# Designing a Minibinder Against Sporulation Protein Cse60

The target is sporulation protein Cse60, and the binder is a minibinder of 81 residues.

Target sequence: MMKVKLFEESTSEYLEDAINDFLEKEDLLTIEEIKYQVTDIRAGLIFTALMLYEKNDRYYTKDVIDE

Starting binder sequence: DLTVILTSDDVEIENEFTDKVLARLFKGSEDPDVVTTYTFTFEDDDDDTVTVTITLVANTITVTLEVDGELEDEVVLTDDN

Predicted structure:
């Protein structure tokens, strides 16, 4: 029922793009929450968004969601 | 790009890593003496606490799914070609 998508990007702009691309691809979603976190690892920053959502059309969700 | 899927009876987590992010994570994991972690915690429909942890150590990225402190799934990524 509840699904979680974590988007991990090297910049906030890339993170924004990734989220928007996912939302355009999945127009039958109910978004419960989006959490945002920036983590400073020694190699740089990791920009992460955690999206809690429900998919309104479950019979199609068995396939891998990419592209 | 790499997609990591972690599942339990209660939740499905899809964690997508781009090539740039993977390179940065592996670079941050190169020190065998330093462990770096970052976590995300939320509650599911049953009020169980769900924790996703990314751990960087010794050129290894570990993604861990815990529900109420119980390990439910784990994926290990290495830069070992």
């Amino acid at each position: 029922m509840m699904k979680v998508k974590l988007f991990e990007e090297s910049t906030s702009e890339y993170l924004e793009d990734a989220i928007n691309d996912f939302l355009e691809k999945e127009d039958l979603l109910t978004i419960e929450e989006i959490k945002y976190q920036v983590t400073d690892i020694r190699a740089g920053l990791i920009f992460t968004a955690l999206m809690l959502y429900e998919k309104n059309d479950r019979y199609y969700t068995k396939d891998v969601i990419d592209e | 790009d790499l997609t990591v899927i972690l599942t339990s009876d209660d939740v499905e987590i899809e964690n997508e890593f781009t090539d740039k992010v993977l390179a940065r994570l592996f670079k941050g994991s190169e020190d065998p003496d330093v462990v770096t972690t970052y976590t995300f915690t939320f509650e599911d429909d049953d009020d169980d606490t769900v924790t996703v942890t990314i751990t960087l150590v010794a050129n290894t990225i570990t993604v861990t799914l815990e529900v109420d402190g119980e390990l439910e799934d784990e994926v290990v990524l290495t830069d070992d070609n």

Both the structures and the effects on binding described here were computed from models, and none has been tested by experiment.

## 1. K20E, V34E and D80N

When K20E, V34E and D80N were modeled together, the complex with the target was predicted to be essentially unaffected, so the starting design remained the current lead. On the binder's first helix, Lys20 had hydrogen-bonded to the target's Tyr14; Glu20 turned to the target's Ser10 instead, with a hydrogen bond and packing. In a loop, Val34 had made no steady contact, whereas Glu34 formed a salt bridge with the target's Arg42, as opposite charges would allow. Residue 80 touched nothing before or after. The new contacts perhaps only balanced the lost one.

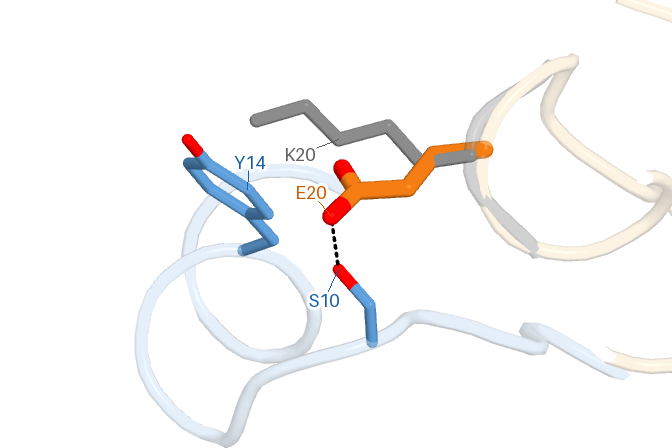
Close-up of K20E near the target's Ser10 and Tyr14, with the old side chain in gray, the new one in orange and the target in blue. Only one of the repeated predictions is pictured each time, with dashes for its possible hydrogen bonds; only those that persist from model to model count as bonds in the text.

## 2. D10N, V52L and T78V

With D10N, V52L and T78V in place, the binder's predicted engagement with the target likely intensified, and all three replacements were carried into the current lead. Asp10, in a loop, had only grazed the target's Met2; at Asn10 the two backbones hydrogen-bonded. Leu52, on strand 4, reached lightly toward the target's Leu6 and Leu50, where the smaller Val52 had made no steady contact. Residue 78 stayed clear of the target. Elsewhere, Glu16 lost its backbone hydrogen bonds with the target's Leu6 and Glu8. The contacts were thus mixed, and the gain cannot be assigned to any one replacement.

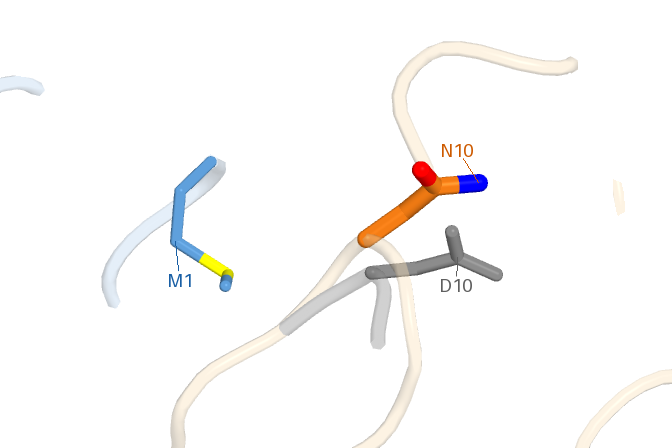
Close-up of D10N beside the target's Met1.

## 3. N10Y, G28I and D44I

Binding strength for the design with N10Y, G28I and D44I was predicted to be far lower than for the current lead, which was kept. Asn10 had supplied the backbone pairing with the target's Met2. Gly28, on the first helix, lay lightly against the target's Ile41 and Ala43, and Asp44, on strand 3, grazed Met2. The model found no dependable placement for the new binder, so its contacts cannot be read. One possible reason is that isoleucine's bulk at position 28 crowded a spot that had held only glycine.

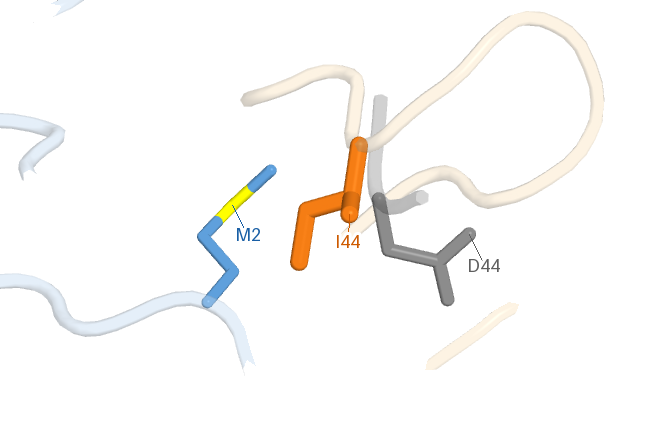
Close-up of D44I near the target's Met2, with the variant laid onto the earlier design's pose.

## 4. I13K, L25V and F42T

In silico, the affinity of the design carrying I13K, L25V and F42T declined sharply relative to the current lead, which stayed in place. All three positions had offered nonpolar side chains: Ile13, on strand 2, to the target's Val4; Leu25, on the first helix, to its Ile46; and Phe42, on strand 3, to its Met2, Val4, Leu50 and Leu52. No reliable bound arrangement emerged for the variant. Charge at position 13 and a small, partly polar threonine at 42 probably suited these greasy neighbors poorly, though the three effects cannot be separated.

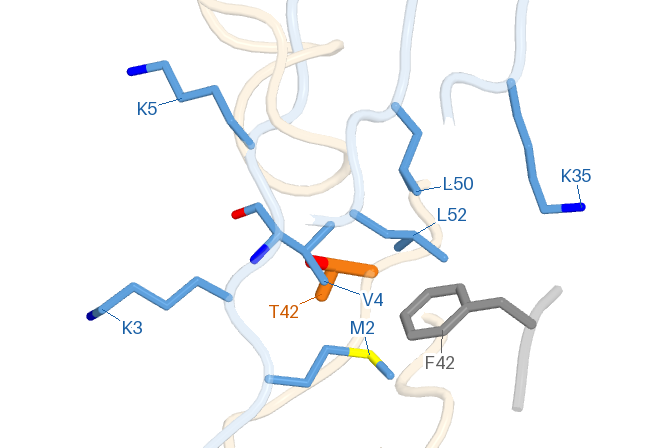
Close-up of F42T among the target's Met2, Val4, Leu50 and Leu52, with the variant laid onto the earlier design's pose.

## 5. R24M, L25K and K27N

Scoring R24M, L25K and K27N together suggested much poorer predicted binding to the target, and the current lead was retained. These residues share the first helix. The Arg24 side chain had hydrogen-bonded to the backbone of the target's Ser10 and Leu45 while packing along Ser10, Ala43, Gly44 and Ile46. Leu25 had covered Ile46, and Lys27 had leaned on Ala43. The replacement design could not be placed with confidence. A likely contributor was the charge of Lys25, set where leucine had met the nonpolar Ile46.

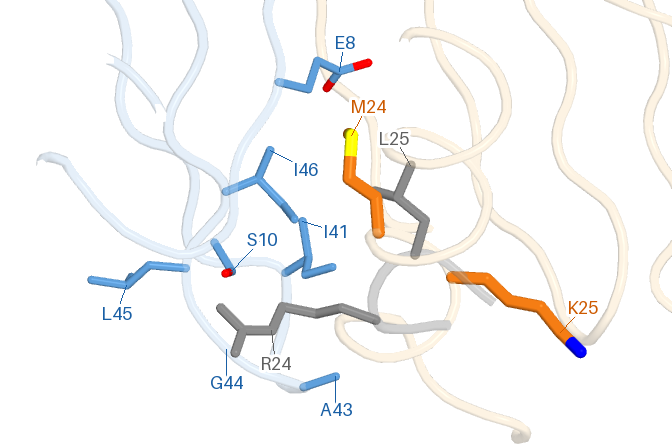
Close-up of R24M and L25K near the target's Ser10, Ala43, Leu45 and Ile46, with the variant laid onto the earlier design's pose.

## 6. K20D, V21T and R24L

When K20D, V21T and R24L were modeled, the complex with the target was predicted to be about as stable as before, and the current lead did not change. All three lie on the first helix. Asp20 gave up Lys20's packing against the target's Ser10 and Tyr14. Thr21 lost contact with Glu9 but kept Glu8, adding a hydrogen bond to its backbone. Leu24 lost arginine's hydrogen bonds yet still packed against Ser10, Ala43 and Ile46. That remaining nonpolar contact may have helped offset the losses.

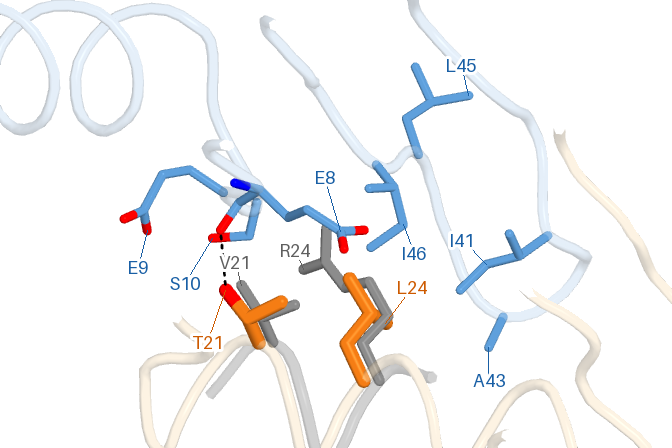
Close-up of R24L and V21T near the target's Glu8, Ser10, Ala43 and Ile46.

## 7. V11G, T36Y and T39H

The engagement of the V11G, T36Y and T39H design with the target likely faded badly, by prediction, and none of these replacements was kept. Val11, on strand 2, had lightly touched the target's Met1, Met2 and Val4. On strand 3, Thr36 had packed against Ile41, while Thr39 had used its backbone to hydrogen-bond with Gln37. The model gave no trustworthy position for the altered binder. Tyrosine is much larger than threonine, and may have been too big for the place beside Ile41.

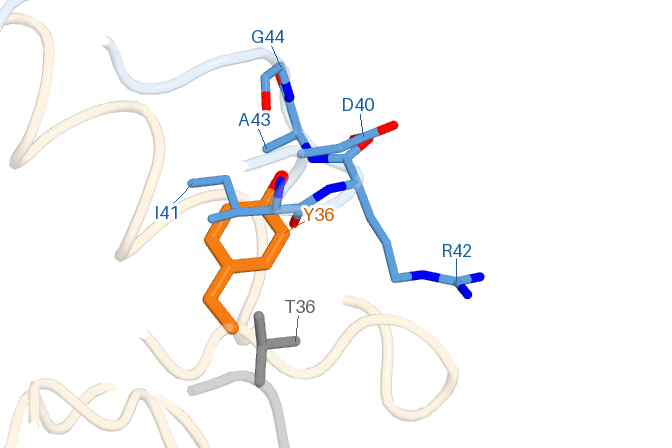
Close-up of T36Y near the target's Ile41 and Arg42, with the variant laid onto the earlier design's pose.

## 8. V11I, F42Y and L52W

Binding strength for the V11I, F42Y and L52W design was predicted to be far lower than for the current lead, which carried on unchanged. Val11 and Leu52 had made only light contacts, the first with the target's Met1, Met2 and Val4, the second with its Leu6 and Leu50. Phe42 was more deeply engaged, packing against Met2, Val4, Leu50 and Leu52. The variant's placement was too uncertain to interpret. Tyrosine keeps the aromatic ring but adds a polar hydroxyl, which may have been unwelcome in such nonpolar company.

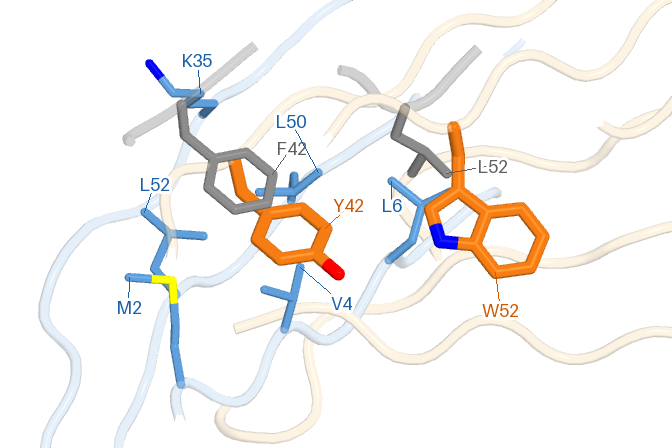
Close-up of F42Y and L52W near the target's Met2, Val4, Leu6, Leu50 and Leu52, with the variant laid onto the earlier design's pose.

## 9. I13V, R24K and G28S

In silico, the affinity of the I13V, R24K and G28S design was on par with that of the current lead, so the lead was left as it was. Val13 still packed against the target's Val4. Lys24 let go of Ser10 but kept a hydrogen bond to the backbone of Leu45 and packed against Ile41, Ala43, Gly44 and Ile46. Ser28 hydrogen-bonded to the backbone of Ile41 and Ala43. These were modest changes in size and character, which probably explains why the interface absorbed them.

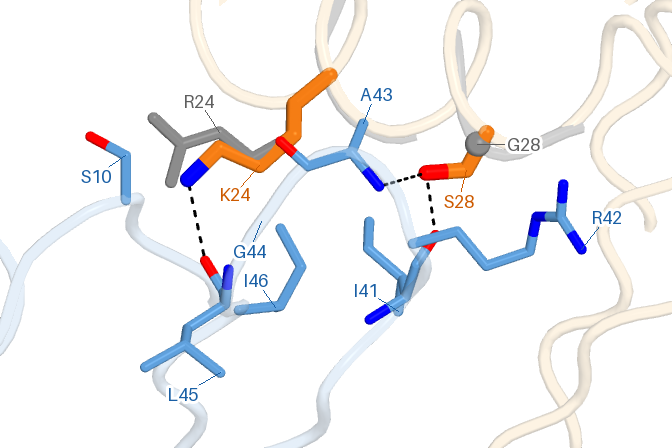
Close-up of R24K and G28S near the target's Ser10, Ile41, Ala43, Leu45 and Ile46.

## 10. E12D, F17M and D45Y

Scoring E12D, F17M and D45Y suggested much poorer predicted binding to the target, and the current lead held. Glu12, on strand 2, had packed against the target's Met1, paired through its backbone with Met2 and Val4, and formed a salt bridge with Lys3. Phe17, at the end of that strand, had only brushed Glu8, and Asp45, in a loop, had brushed Met1 and Met2. No confident complex was obtained. Aspartate keeps the negative charge but is shorter, so it may have reached Lys3 less well.

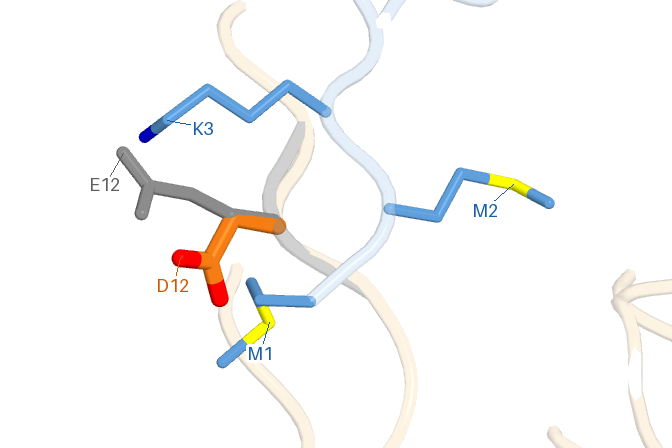
Close-up of E12D near the target's Met1, Met2 and Lys3, with the variant laid onto the earlier design's pose.

## 11. E12Y, G28I and F42I

When E12Y, G28I and F42I were modeled, the complex with the target was predicted to be strongly destabilized, and the current lead was not replaced. The design altered Glu12, the partner of the target's Lys3; Gly28, which lay close to Ile41 and Ala43; and Phe42, which packed among Met2, Val4, Leu50 and Leu52. Again the binder could not be positioned reliably. Tyr12 carries no negative charge to pair with Lys3, a plausible part of the loss, but the other two replacements may have mattered as much.

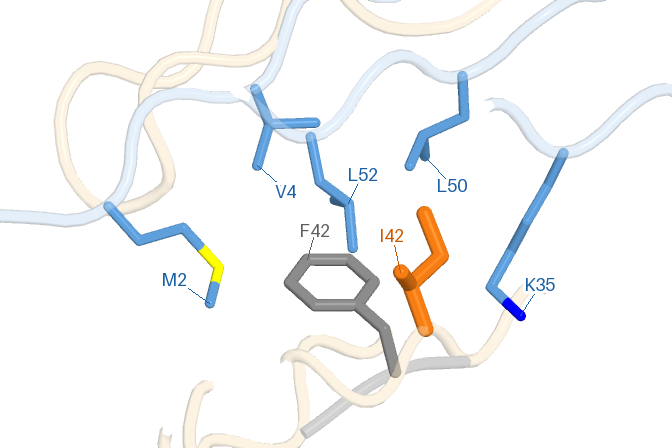
Close-up of F42I near the target's Met2, Val4, Leu50 and Leu52, with the variant laid onto the earlier design's pose.

## 12. R24K, F40H and D44N

The engagement of the R24K, F40H and D44N design with the target likely faded greatly, by prediction, and the current lead was kept. Yet the altered residues held most of their contacts. Lys24 kept its hydrogen bonds to the backbone of the target's Ser10 and Leu45, His40 packed against the same Leu6, Gln37, Thr48 and Leu50 as Phe40 had, and Asn44 still grazed Met2. Asn10 did lose its backbone pairing with Met2. Histidine is more polar than phenylalanine, which may have hurt beside the leucines, but the contacts do not account for so large a drop.

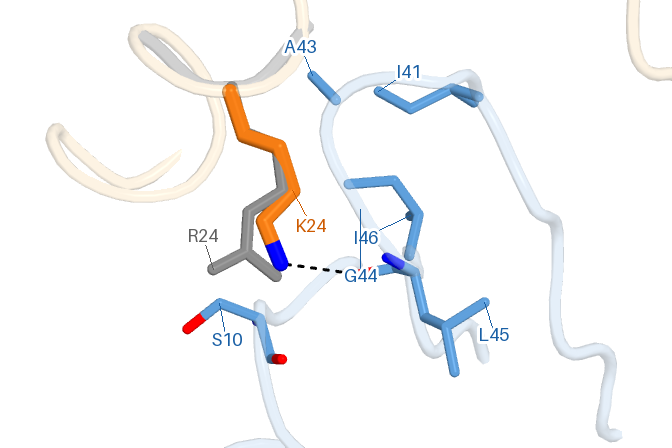
Close-up of R24K near the target's Ser10, Ala43, Gly44, Leu45 and Ile46.

## 13. V34F, F42W and D45E

Binding strength for the V34F, F42W and D45E design was predicted to be far lower than for the current lead, which remained. The binder also settled in a different position on the target. Phe34 packed against Thr39 and Ile41 rather than Arg42, Trp42 kept Met2 and Leu52 but lost Val4 and Leu50, and Glu45 made no steady contact. Tryptophan's larger ring system may not have fitted where Phe42 had been, though the shifted position makes any single cause uncertain.

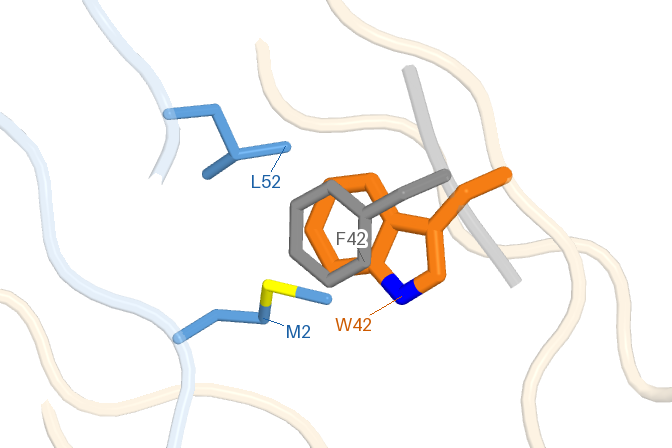
Close-up of F42W near the target's Met2 and Leu52, with the old binder laid onto the new pose.

## 14. D9V, V11L and I13L

In silico, the affinity of the D9V, V11L and I13L design declined steeply relative to the current lead, and the lead stood. Asp9, in a loop, had grazed the target's Met1; Val11 had lightly touched Met1, Met2 and Val4; and Ile13 had packed against Val4. The model did not settle on a credible complex. Since leucine is nonpolar like the residues it replaced at 11 and 13, polarity there cannot be the reason, and the contacts offer no clear one.

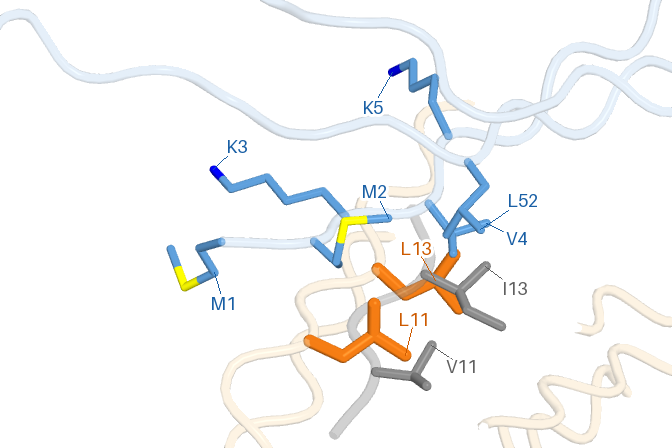
Close-up of V11L and I13L near the target's Met1, Met2, Val4 and Leu52.

## 15. N15D, K20N and D45N

Scoring N15D, K20N and D45N suggested essentially unchanged predicted binding to the target, and the current lead was retained. On strand 2, Asn15 had packed against the target's Leu6 and hydrogen-bonded to Glu8; Asp15 kept Leu6 but brought a like charge close to Glu8. Asn20 touched Ser10 and Tyr14 more lightly than Lys20 had. Asn45 packed against Met2, which Asp45 had only brushed. The better contact at 45 may have compensated for the less favorable charge at 15.

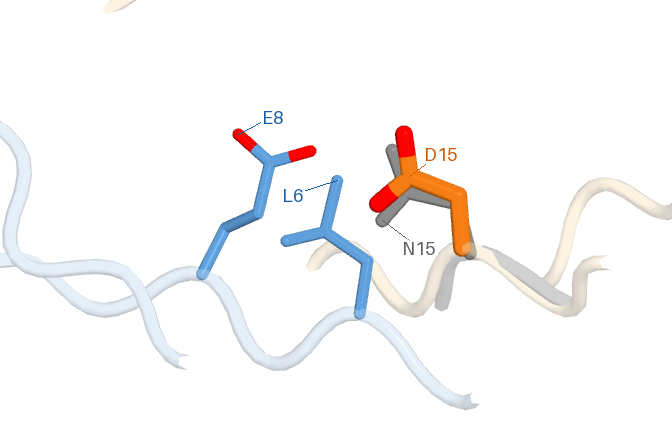
Close-up of N15D near the target's Leu6 and Glu8.

## 16. K20E, V34E and V63Y

When K20E, V34E and V63Y were modeled, the complex with the target was predicted to be stabilized, and all three replacements joined the current lead. Glu20 hydrogen-bonded to the target's Ser10, and Glu34 added a salt bridge to Val34's packing against Arg42. On strand 5, Val63 had made no steady contact, but Tyr63 packed against Leu6 and hydrogen-bonded to Glu8. K20E and V34E had made little difference in the first design, so Tyr63 is a likely contributor, though no design tested it alone.

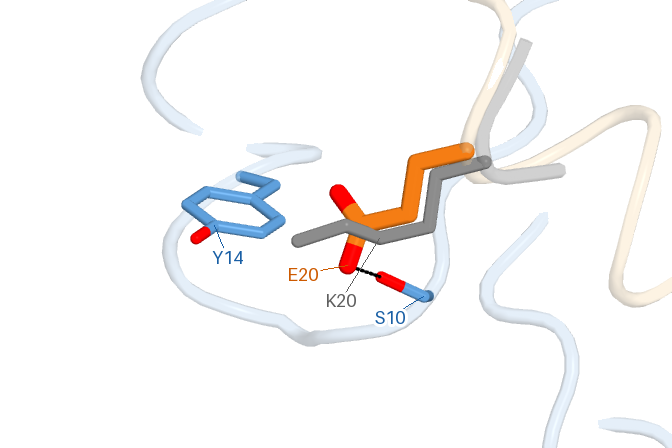
Close-up of K20E near the target's Ser10 and Tyr14.

## 17. N10W, V21H and D45M

The engagement of the N10W, V21H and D45M design with the target likely faded severely, by prediction, and the current lead was unchanged. Asn10 had paired its backbone with the target's Met2, Val21 had packed against Glu8 and Glu9, and Asp45 had packed against Met2 while lying near the like-charged Glu54. Removing that charge clash did not rescue the design, which had no dependable placement. Histidine is bulkier than valine, and may have fitted poorly at position 21.

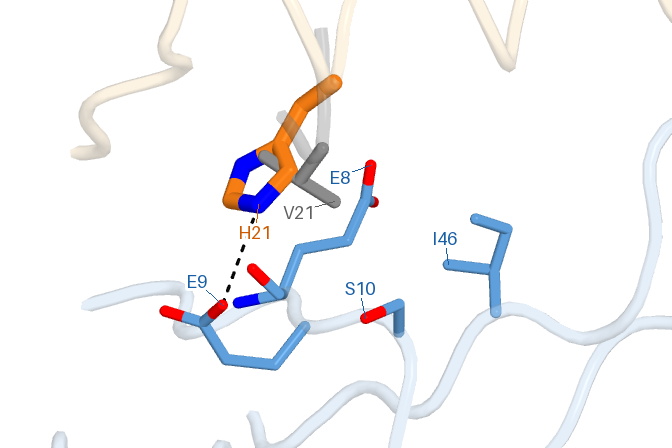
Close-up of V21H near the target's Glu8, Glu9, Ser10 and Ile46.

## 18. L25F, D31E and E43A

Binding strength for the L25F, D31E and E43A design was predicted to be far lower than for the current lead, which was kept. Leu25 had packed against the target's Ile46, Asp31 had made no steady contact, and Glu43, on strand 3, had only grazed Met2. The variant's position on the target was unresolved. Phenylalanine is nonpolar like leucine but larger, so a poor fit beside Ile46 is one possible explanation.

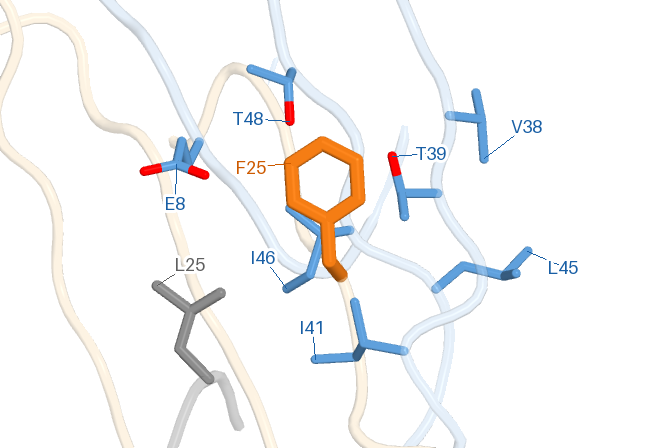
Close-up of L25F near the target's Ile41, Leu45 and Ile46, with the variant laid onto the earlier design's pose.

## The Final Design

The best design overall was the sixteenth, which carried D10N, K20E, V34E, V52L, V63Y and T78V. It was predicted to bind far better than the starting design, through a confidently modeled interface.

Final binder sequence: DLTVILTSDNVEIENEFTDEVLARLFKGSEDPDEVTTYTFTFEDDDDDTVTLTITLVANTITYTLEVDGELEDEVVLVDDN

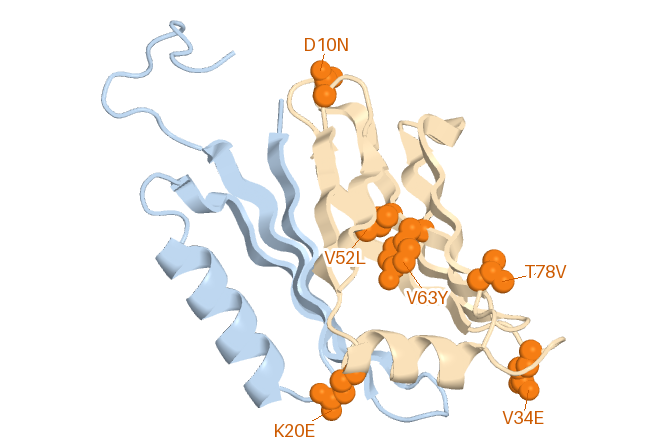
The whole final complex, with the target in pale blue, the binder in pale orange and the side chains that differ from the start as orange spheres.

## What This Target Wants From a Binder

The predictions favor a binder strand laid along the target's Met2 to Glu8, with acidic side chains facing its lysines: Glu12 toward Lys3, and Glu14 and Glu16 toward Lys5. Both replacements of Glu12 appeared in designs that fared far worse. Between the acids, position 13 suits a nonpolar side chain against Val4; valine was tolerated, while lysine and leucine appeared only in failing designs.

Phe42 deserves the most caution. Threonine, tyrosine, isoleucine and tryptophan all came with large predicted losses, so phenylalanine looks best among Met2, Val4, Leu50 and Leu52, although other replacements were always present. The same doubt applies to Leu25 against Ile46, where valine, lysine and phenylalanine all coincided with failure.

Other positions were more forgiving. Position 24 accepted lysine or leucine in designs that held level, and position 20 accepted several polar or acidic residues. Position 28 seems to need something small: serine was tolerated, but isoleucine twice accompanied a collapse. Glutamate at 34 suits Arg42, and tyrosine at 63 offers both packing on Leu6 and a hydrogen bond to Glu8.

The predictions advise against charge facing Val4 or Ile46, added bulk at position 28, and large aromatic residues at position 10. Because the replacements were tested in groups, these remain leads for single-change tests rather than settled rules.